Mutations in an antibody Fv against a bacterial DUF1161 domain-containing protein

The antibody Fv covered a lysine-rich surface of a bacterial DUF1161 domain-containing protein, where a helix and neighbouring strands exposed hydrophobic side chains among the charged ones. All structures and outcomes here were predicted rather than measured, and real binding may differ.

Target sequence: MKKFILAVGLLSLAGSALAAGKPCEELKAEIAAKLDAKGVSGYSLEIVDKGAAAGGKIVGKCEGGAKVIVYKK

Starting design: VH: QVQLVQSGAEVKKPGSSVKVSCKASGGTSYISDISWVRQAPGQGLEYLGWIIESLDVKKYNEKFKGRVTITADKSTSTAYMELSSLRSEDTAVYYCAREDLPPTSSSKEKMYWGQGTMVTVSS VL: DVVMTQSPLSLPVTLGQPASISCRSSQSLVDSGGNILLYWFQQRPGQSPRRLIYKGSNRDSGVPDRFSGSGSGTDFTLKISRVEAEDVGVYYCMQSIQVPDTFGQGTKLEIK

The two are predicted to dock like this:
């Protein structure tokens, strides 16, 4: 009797198929790595919904444009 | 596709200054760096510095001891390199290069180069 | 400054044969995140430089797969699996671990 295990696996796959474009955590890590390699320090990166940014500079767009990454120093 | 077009060749006297422009067309990245590299006749490549204008960050090669100034004008998509107190040793081709940070989603990285600007310093 | 040393400085190669260029740095080019901050450039006669390889082994967009980069720490290699006539030029390695970025002295590849 293993029917409930298969149902859980299917739900997981359905959730992951909705992301369009690069995942925001992946893009944030790439931006951070490149800024750090340039010696840029004393900043933060935040993932926020499009249009919800307050202050800072938009440095990336992710998840099909639904979210942006905001740079603050 | 980004294209970088530099200003034309210049002949300068020792002690003067030169300002080379680098105009970009195309590109949609939120952040990019513009780097400046020079090459004296028959010699290798030498790094001058870089700028990320959108973040107000720049770094210079200390060898030039403040003779190099790198700036950018976002409204015209143009970067500038100014070298002051010119000497005959500054005779070189000056290149700008651009890299988007990071590349757009799913794209491989790409570095774009200007055509070079010959600066000749002679008496 | 980080010193970059290339060998050989002159590399005559028979068309269609492999070529290998060595680059050695005066310090490790691996950053705290494990990234290899080593790059390879090609400059054909009379042209601007062109980047071939970024971060040790990754080809730039549009670079043929006959070019490959390898190595870590302080020792790096650029390989061309089959040299073509268009590959004539000077090849430079560069580091970006420490400001200022510095280049090797160049390796001139010629068809013999």
């Amino acid at each position: 009797m293993k029917k409930f295990i298969l149902a859980v696996g299917l739900l997981s796959l359905a959730g992951s198929a909705l992301a369009a474009g690069k995942p925001c955590e992946e893009l944030k890590a790439e931006i951070a790595a490149k800024l750090d390699a340039k010696g840029v320090s004393g900043y933060s990166l935040e993932i926020v919904d499009k249009g919800a940014a307050a202050g800072g500079k938009i440095v990336g767009k992710c998840e099909g444009g639904a979210k942006v990454i905001v740079y603050k120093k | 596709q980004v294209q970088l077009v530099q200003s034309g060749a210049e002949v300068k006297k020792p002690g003067s200054s030169v300002k080379v422009s680098c105009k970009a067309s195309g590109g949609t990245s939120y952040i990019s760096d513009i780097s400046w590299v020079r090459q004296a006749p028959g010699q290798g490549l030498e790094y001058l510095g870089w700028i990320i204008e959108s973040l107000d960050v720049k770094k210079y090669n200390e060898k030039f001891k403040g003779r190099v100034t790198i700036t950018a004008d976002k409204s015209t998509s143009t970067a500038y390199m100014e070298l002051s107190s010119l000497r005959s040793e500054d005779t070189a081709v000056y290149y700008c290069a651009r890299e988007d940070l990071p590349p757009t989603s799913s794209s491989k990285e790409k570095m774009y180069w200007g055509q070079g600007t010959m600066v000749t310093v002679s008496s | 400054d980080v010193v970059m040393t290339q060998s050989p400085l002159s590399l005559p190669v028979t068309l269609g044969q492999p070529a290998s260029i060595s680059c050695r740095s005066s310090q490790s080019l691996v950053d705290s995140g494990g990234n290899i901050l080593l790059y390879w450039f090609q400059q054909r006669p009379g042209q601007s430089p062109r980047r071939l390889i970024y971060k040790g082994s990754n080809r730039d967009s549009g670079v043929p797969d006959r070019f490959s980069g390898s190595g870590s720490g302080t020792d790096f290699t650029l390989k061309i699996s089959r040299v073509e006539a268009e590959d004539v030029g000077v090849y430079y390695c560069m580091q970006s671990i420490q400001v200022p970025d510095t280049f090797g002295q160049g390796t001139k590849l010629e068809i013999k």

Residues are numbered sequentially along each chain, not by an antibody scheme, and binder residues are marked heavy or light. At the start, heavy Y30 lay along target residues I58 to K61, while heavy L101 and P102 rested against the helix. Heavy D33 formed a salt bridge with target K38, heavy D56 with target K57, and heavy E99 and E109 with target K34. Each variant was made from, and compared with, the baseline, meaning the best design up to that point.

1. Heavy S106G and K108Y together left predicted binding unchanged. Neither CDR-H3 position made a lasting contact with the target before or after mutation, which probably explains why such different side chains were tolerated. The starting design remained the baseline.

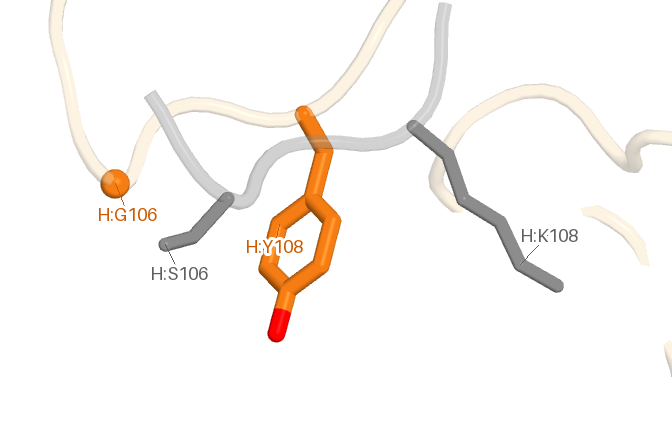
Heavy S106G and K108Y, with old side chains in gray and new ones in orange; target residues, blue in other close-ups, are too distant to appear. Throughout, dashed lines are the polar contacts of just the one model drawn; some don't hold up in repeat predictions, and the text doesn't count them.

2. Heavy V57E improved predicted binding. In CDR-H2, the valine had only grazed target V40. The longer glutamate lay against target V40 and K73, formed a hydrogen bond with Y71 and made a salt bridge with K73. Nearby, heavy K59 came to rest on target G39. The gain plausibly came from a carboxylate reaching polar partners that valine could not engage, and the mutation was carried forward.

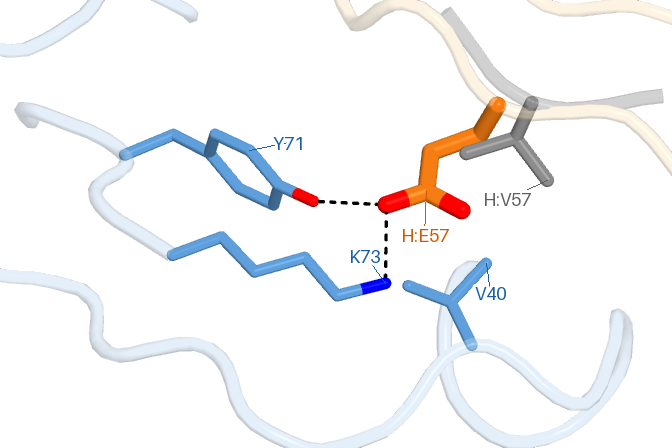
Heavy V57E with target V40, Y71 and K73.

3. With heavy P103R, computed binding stayed about level. The CDR-H3 proline had made marginal contact with target E30, whereas the arginine formed a main-chain hydrogen bond with the backbone of target K61. Replacing proline frees a backbone amide for such bonding, but this brought no net benefit here, and the mutation was not kept.

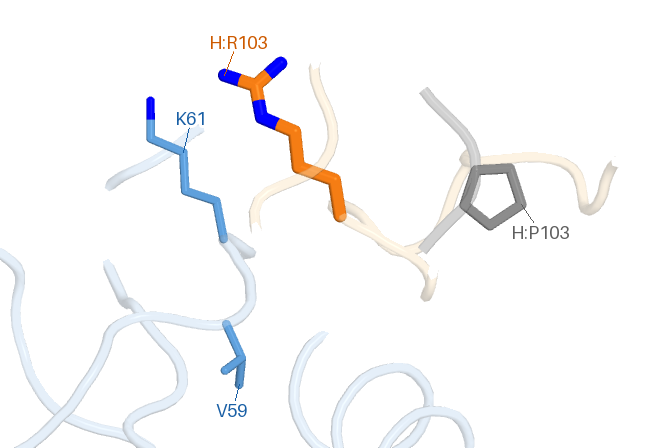
Heavy P103R near target V59 and K61, with the old binder superimposed on the new pose.

4. The variant combining heavy Y30D and P103K ranked about the same as the baseline. In CDR-H1, aspartate gave up the tyrosine's contacts with target I58, V59, G60 and K61. The new lysine bonded backbone to backbone with target K61, the pose shifted, and heavy P102 gained contact with target K34. Losses and gains may have cancelled, although neither mutation was tested alone. Both were set aside.

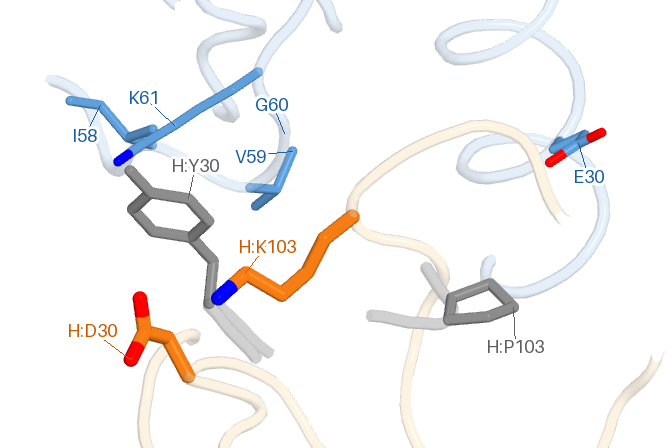
Heavy Y30D and P103K with target E30 and I58 to K61.

5. Heavy D33R had a large negative predicted effect. The CDR-H1 aspartate had sat against target K38 in a salt bridge, and with arginine the complex could not be modelled reliably. A bulky, positively charged side chain beside that lysine probably caused repulsion, crowding or both. The baseline was retained.

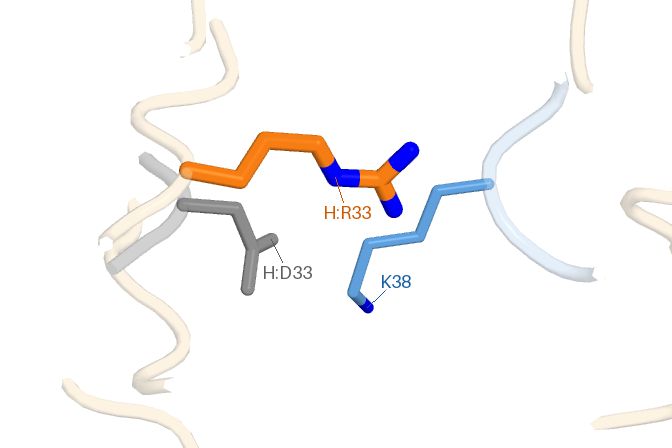
Heavy D33R with target K38.

6. Heavy L55E made predicted binding much weaker. This CDR-H2 leucine had nestled against target K57 and Y71, and the glutamate variant gave no dependable binding arrangement. An aromatic ring and the hydrocarbon stem of a lysine are good partners for a nonpolar side chain, so the cost may have come from partly burying a charge between them. Leucine stayed.

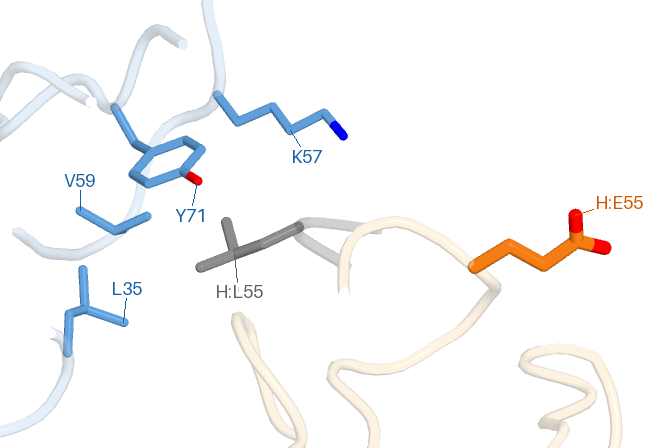
Heavy L55E with target L35, K57, V59 and Y71, the variant overlaid on the earlier design's pose.

7. For light V99S, the predicted effect was neutral. The CDR-L3 valine had brushed target K38 and G39, while serine made no consistent contact. Heavy S54 also lost its backbone hydrogen bond to target K57, and heavy K59 lost its packing and hydrogen bond with target G39. These losses were not reflected in the outcome, and the baseline stood.

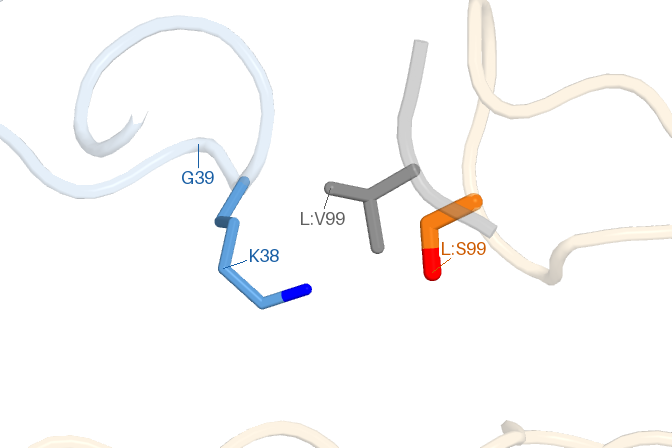
Light V99S with target K38 and G39.

8. Computed binding went down with heavy L101N. The CDR-H3 leucine had lain against target K34, which the shorter, polar asparagine scarcely reached. The salt bridge from heavy E99 to target K34 disappeared too, as did the hydrogen bond from heavy K59 to the backbone of target G39. Leucine may both cover the lysine's stem and position its charged tip, and it was retained.

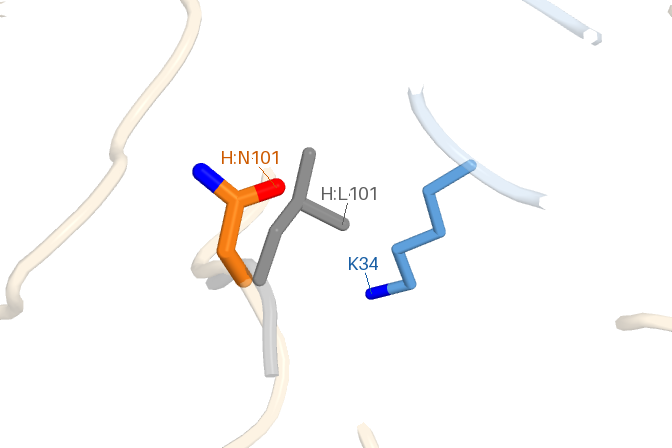
Heavy L101N with target K34.

9. Light S96A made no appreciable difference to predicted binding. Serine and alanine at this CDR-L3 position each only skimmed target A37, suggesting that the hydroxyl contributed little. The mutation was not adopted.

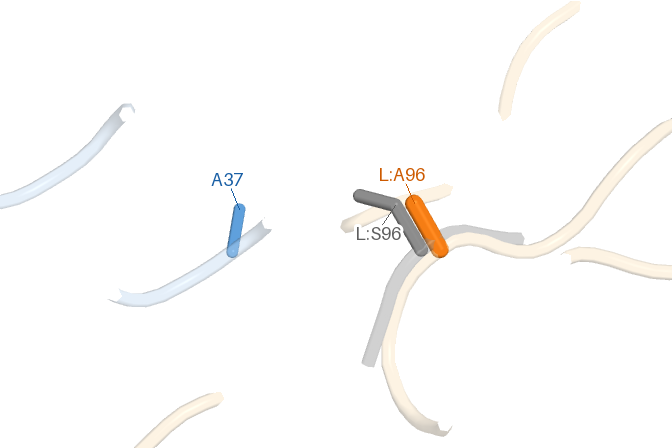
Light S96A with target A37.

10. Predicted binding was stronger with heavy P103S. In place of the proline's slight contact with target E30, serine made a main-chain hydrogen bond with the backbone of target K61. Further along CDR-H3, heavy S105 gained hydrogen bonds to the backbone of target K22 and K61, while heavy Y30 lost contact with target G60. Arginine and lysine at heavy position 103 had made the same bond as serine without a gain, so that bond alone seemed insufficient. The small side chain more likely let the rest of the loop settle onto the target. This variant became the baseline.

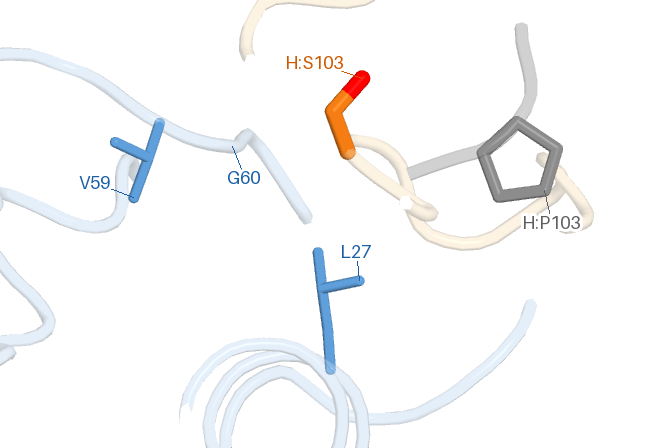
Heavy P103S near target L27, V59 and G60, with the old binder superimposed on the new pose.

11. Light S96G left computed binding about where it was. Glycine, like serine, was only marginally in contact with target A37. Heavy Y30 regained its contact with target G60 to no evident advantage, and the baseline did not change.

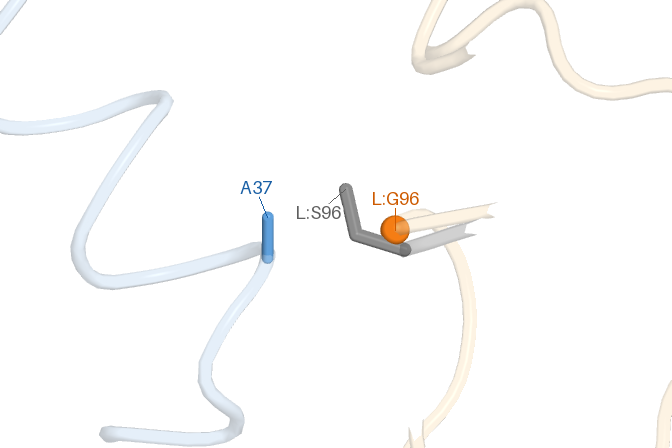
Light S96G with target A37.

12. Heavy S107R reduced predicted binding. The CDR-H3 serine had just reached target K22, and arginine found no stable partner. Heavy S105 lost its backbone-to-backbone bonds with target K22 and K61. New contacts from heavy Y30 to target G60, and from heavy P102 to target E30 and K34, did not compensate. A large cation near target lysines may have displaced the loop, and the mutation was dropped.

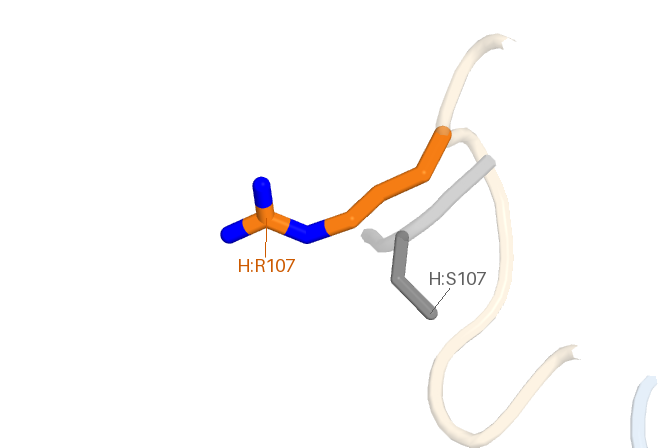
Heavy S107R, with no target residue near enough to be drawn.

13. The light L37W variant ranked higher than the baseline. In CDR-L1, leucine had hardly reached target A37, whereas tryptophan spread across A33, K34 and A37 on the target helix. Light Y39 also gained a hydrogen bond to target K34. Alanines leave a shallow, exposed patch on a helix, which probably suited the broad indole ring. The mutation was carried forward.

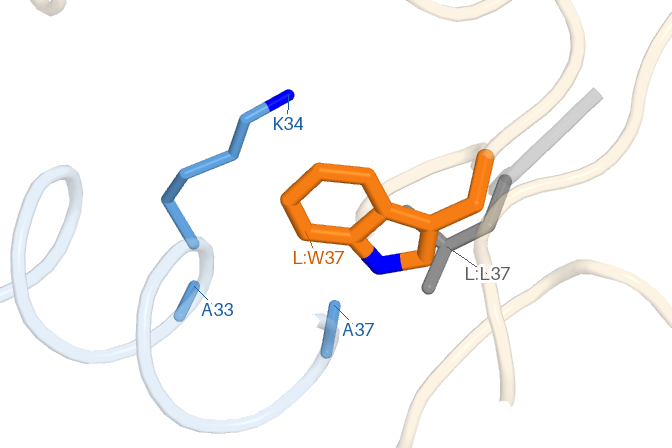
Light L37W with target A33, K34 and A37.

14. Predicted binding was unchanged by heavy S105P. Proline kept the serine's contacts with target G21 and K22, including the main-chain bond to K22, and added contact with target C62. It gave up the backbone bond to target K61 and the hydroxyl's bond to target K22. Added packing appeared to balance lost hydrogen bonding, and the baseline stayed as it was.

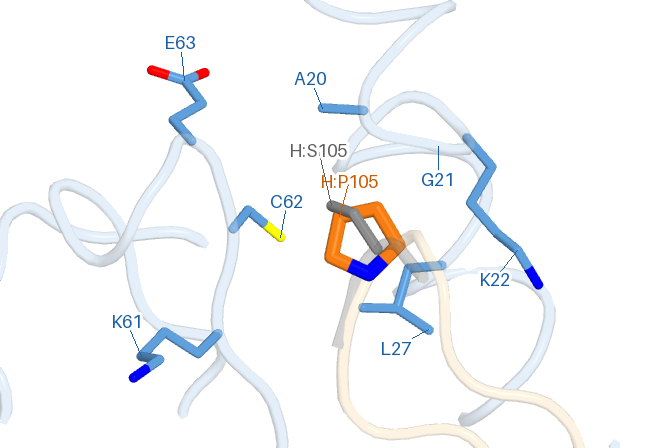
Heavy S105P with target residues including G21, K22, K61 and C62.

15. When heavy D33V was combined with heavy S105P, computed binding went up. Valine lost the aspartate's salt bridge and kept only a glancing contact with target K38. Proline exchanged the serine's hydrogen bonds for a seat against target P23, L27 and C62. Heavy L55 moved from target K57 to L35, heavy L101 gained target I31, and heavy P102 gained target L27, while light Y39 lost its bond to target K34. Because the proline alone had been neutral, the valine evidently mattered, either by itself or in concert with it. Closer hydrophobic packing along the helix was a plausible cause, and both mutations entered the baseline.

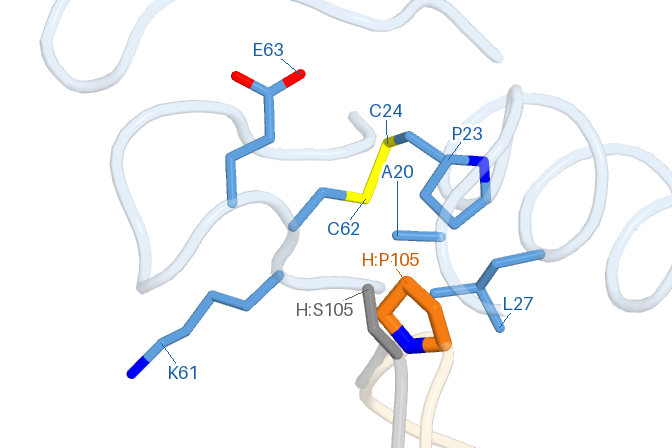
Heavy S105P with target residues including P23, C24, L27 and C62.

16. Light Q98S neither raised nor lowered predicted binding appreciably. Glutamine and serine both sat at the fringe of the interface in CDR-L3, in faint contact with target A37, so there was apparently little to gain or lose. Glutamine was kept.

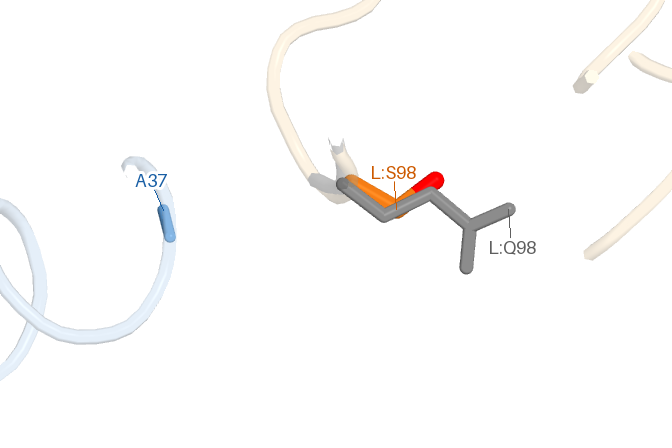
Light Q98S with target A37.

17. Light S96G, made on the updated baseline, ranked about level with it. Serine had lightly contacted target A37 and K38, and glycine retained only the slight contact with A37. The side chain again seemed dispensable, and the mutation was not adopted.

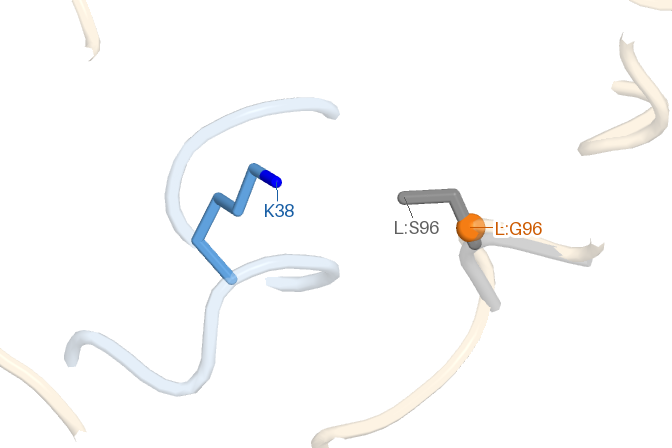
Light S96G with target K38.

The best design overall was variant 15, which carried heavy D33V, V57E, P103S and P105 in place of serine, together with light L37W. It ranked far higher than the starting design, and its interface was predicted with confidence.

Final design: VH: QVQLVQSGAEVKKPGSSVKVSCKASGGTSYISVISWVRQAPGQGLEYLGWIIESLDEKKYNEKFKGRVTITADKSTSTAYMELSSLRSEDTAVYYCAREDLPSTPSSKEKMYWGQGTMVTVSS VL: DVVMTQSPLSLPVTLGQPASISCRSSQSLVDSGGNIWLYWFQQRPGQSPRRLIYKGSNRDSGVPDRFSGSGSGTDFTLKISRVEAEDVGVYYCMQSIQVPDTFGQGTKLEIK

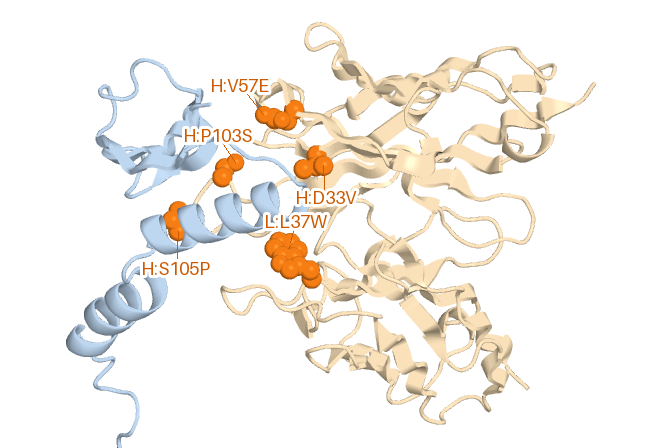
The whole final complex, with the target in pale blue, the binder in pale orange and side chains that differ from the start as orange spheres.

Against this target, the predictions favored nonpolar coverage of the helix and adjoining strands. Heavy L55 met target L35 and Y71, and heavy L101 met target I31 and K34; a charged or polar replacement, respectively, reduced predicted binding. A broad aromatic at light position 37 suited the patch around target A33 and A37. In CDR-H3, a small serine was preferred at heavy position 103, pairing with the backbone of target K61. Proline at heavy position 105 covered target P23, L27 and C62, but was part of a gain only alongside valine at heavy position 33. Heavy Y30 covered target I58 to K61, although one double mutant tolerated its loss.

The predictions also favored acidic partners for the target's lysines, most clearly glutamate at heavy position 57, which reached target K73 and Y71. In the final design, heavy D56 paired with target K57, heavy E99 with target K34 and K38, and light D101 with target K38, which was further held by heavy Y47 and W50. Heavy position 33 did not have to be acidic in that setting. The changes to avoid were arginine at heavy position 33 or 107, both near target lysines, and acidic or polar substitutes for the interface leucines of the heavy chain. The mutations tried at heavy positions 106 and 108 and light positions 96, 98 and 99 had little predicted effect.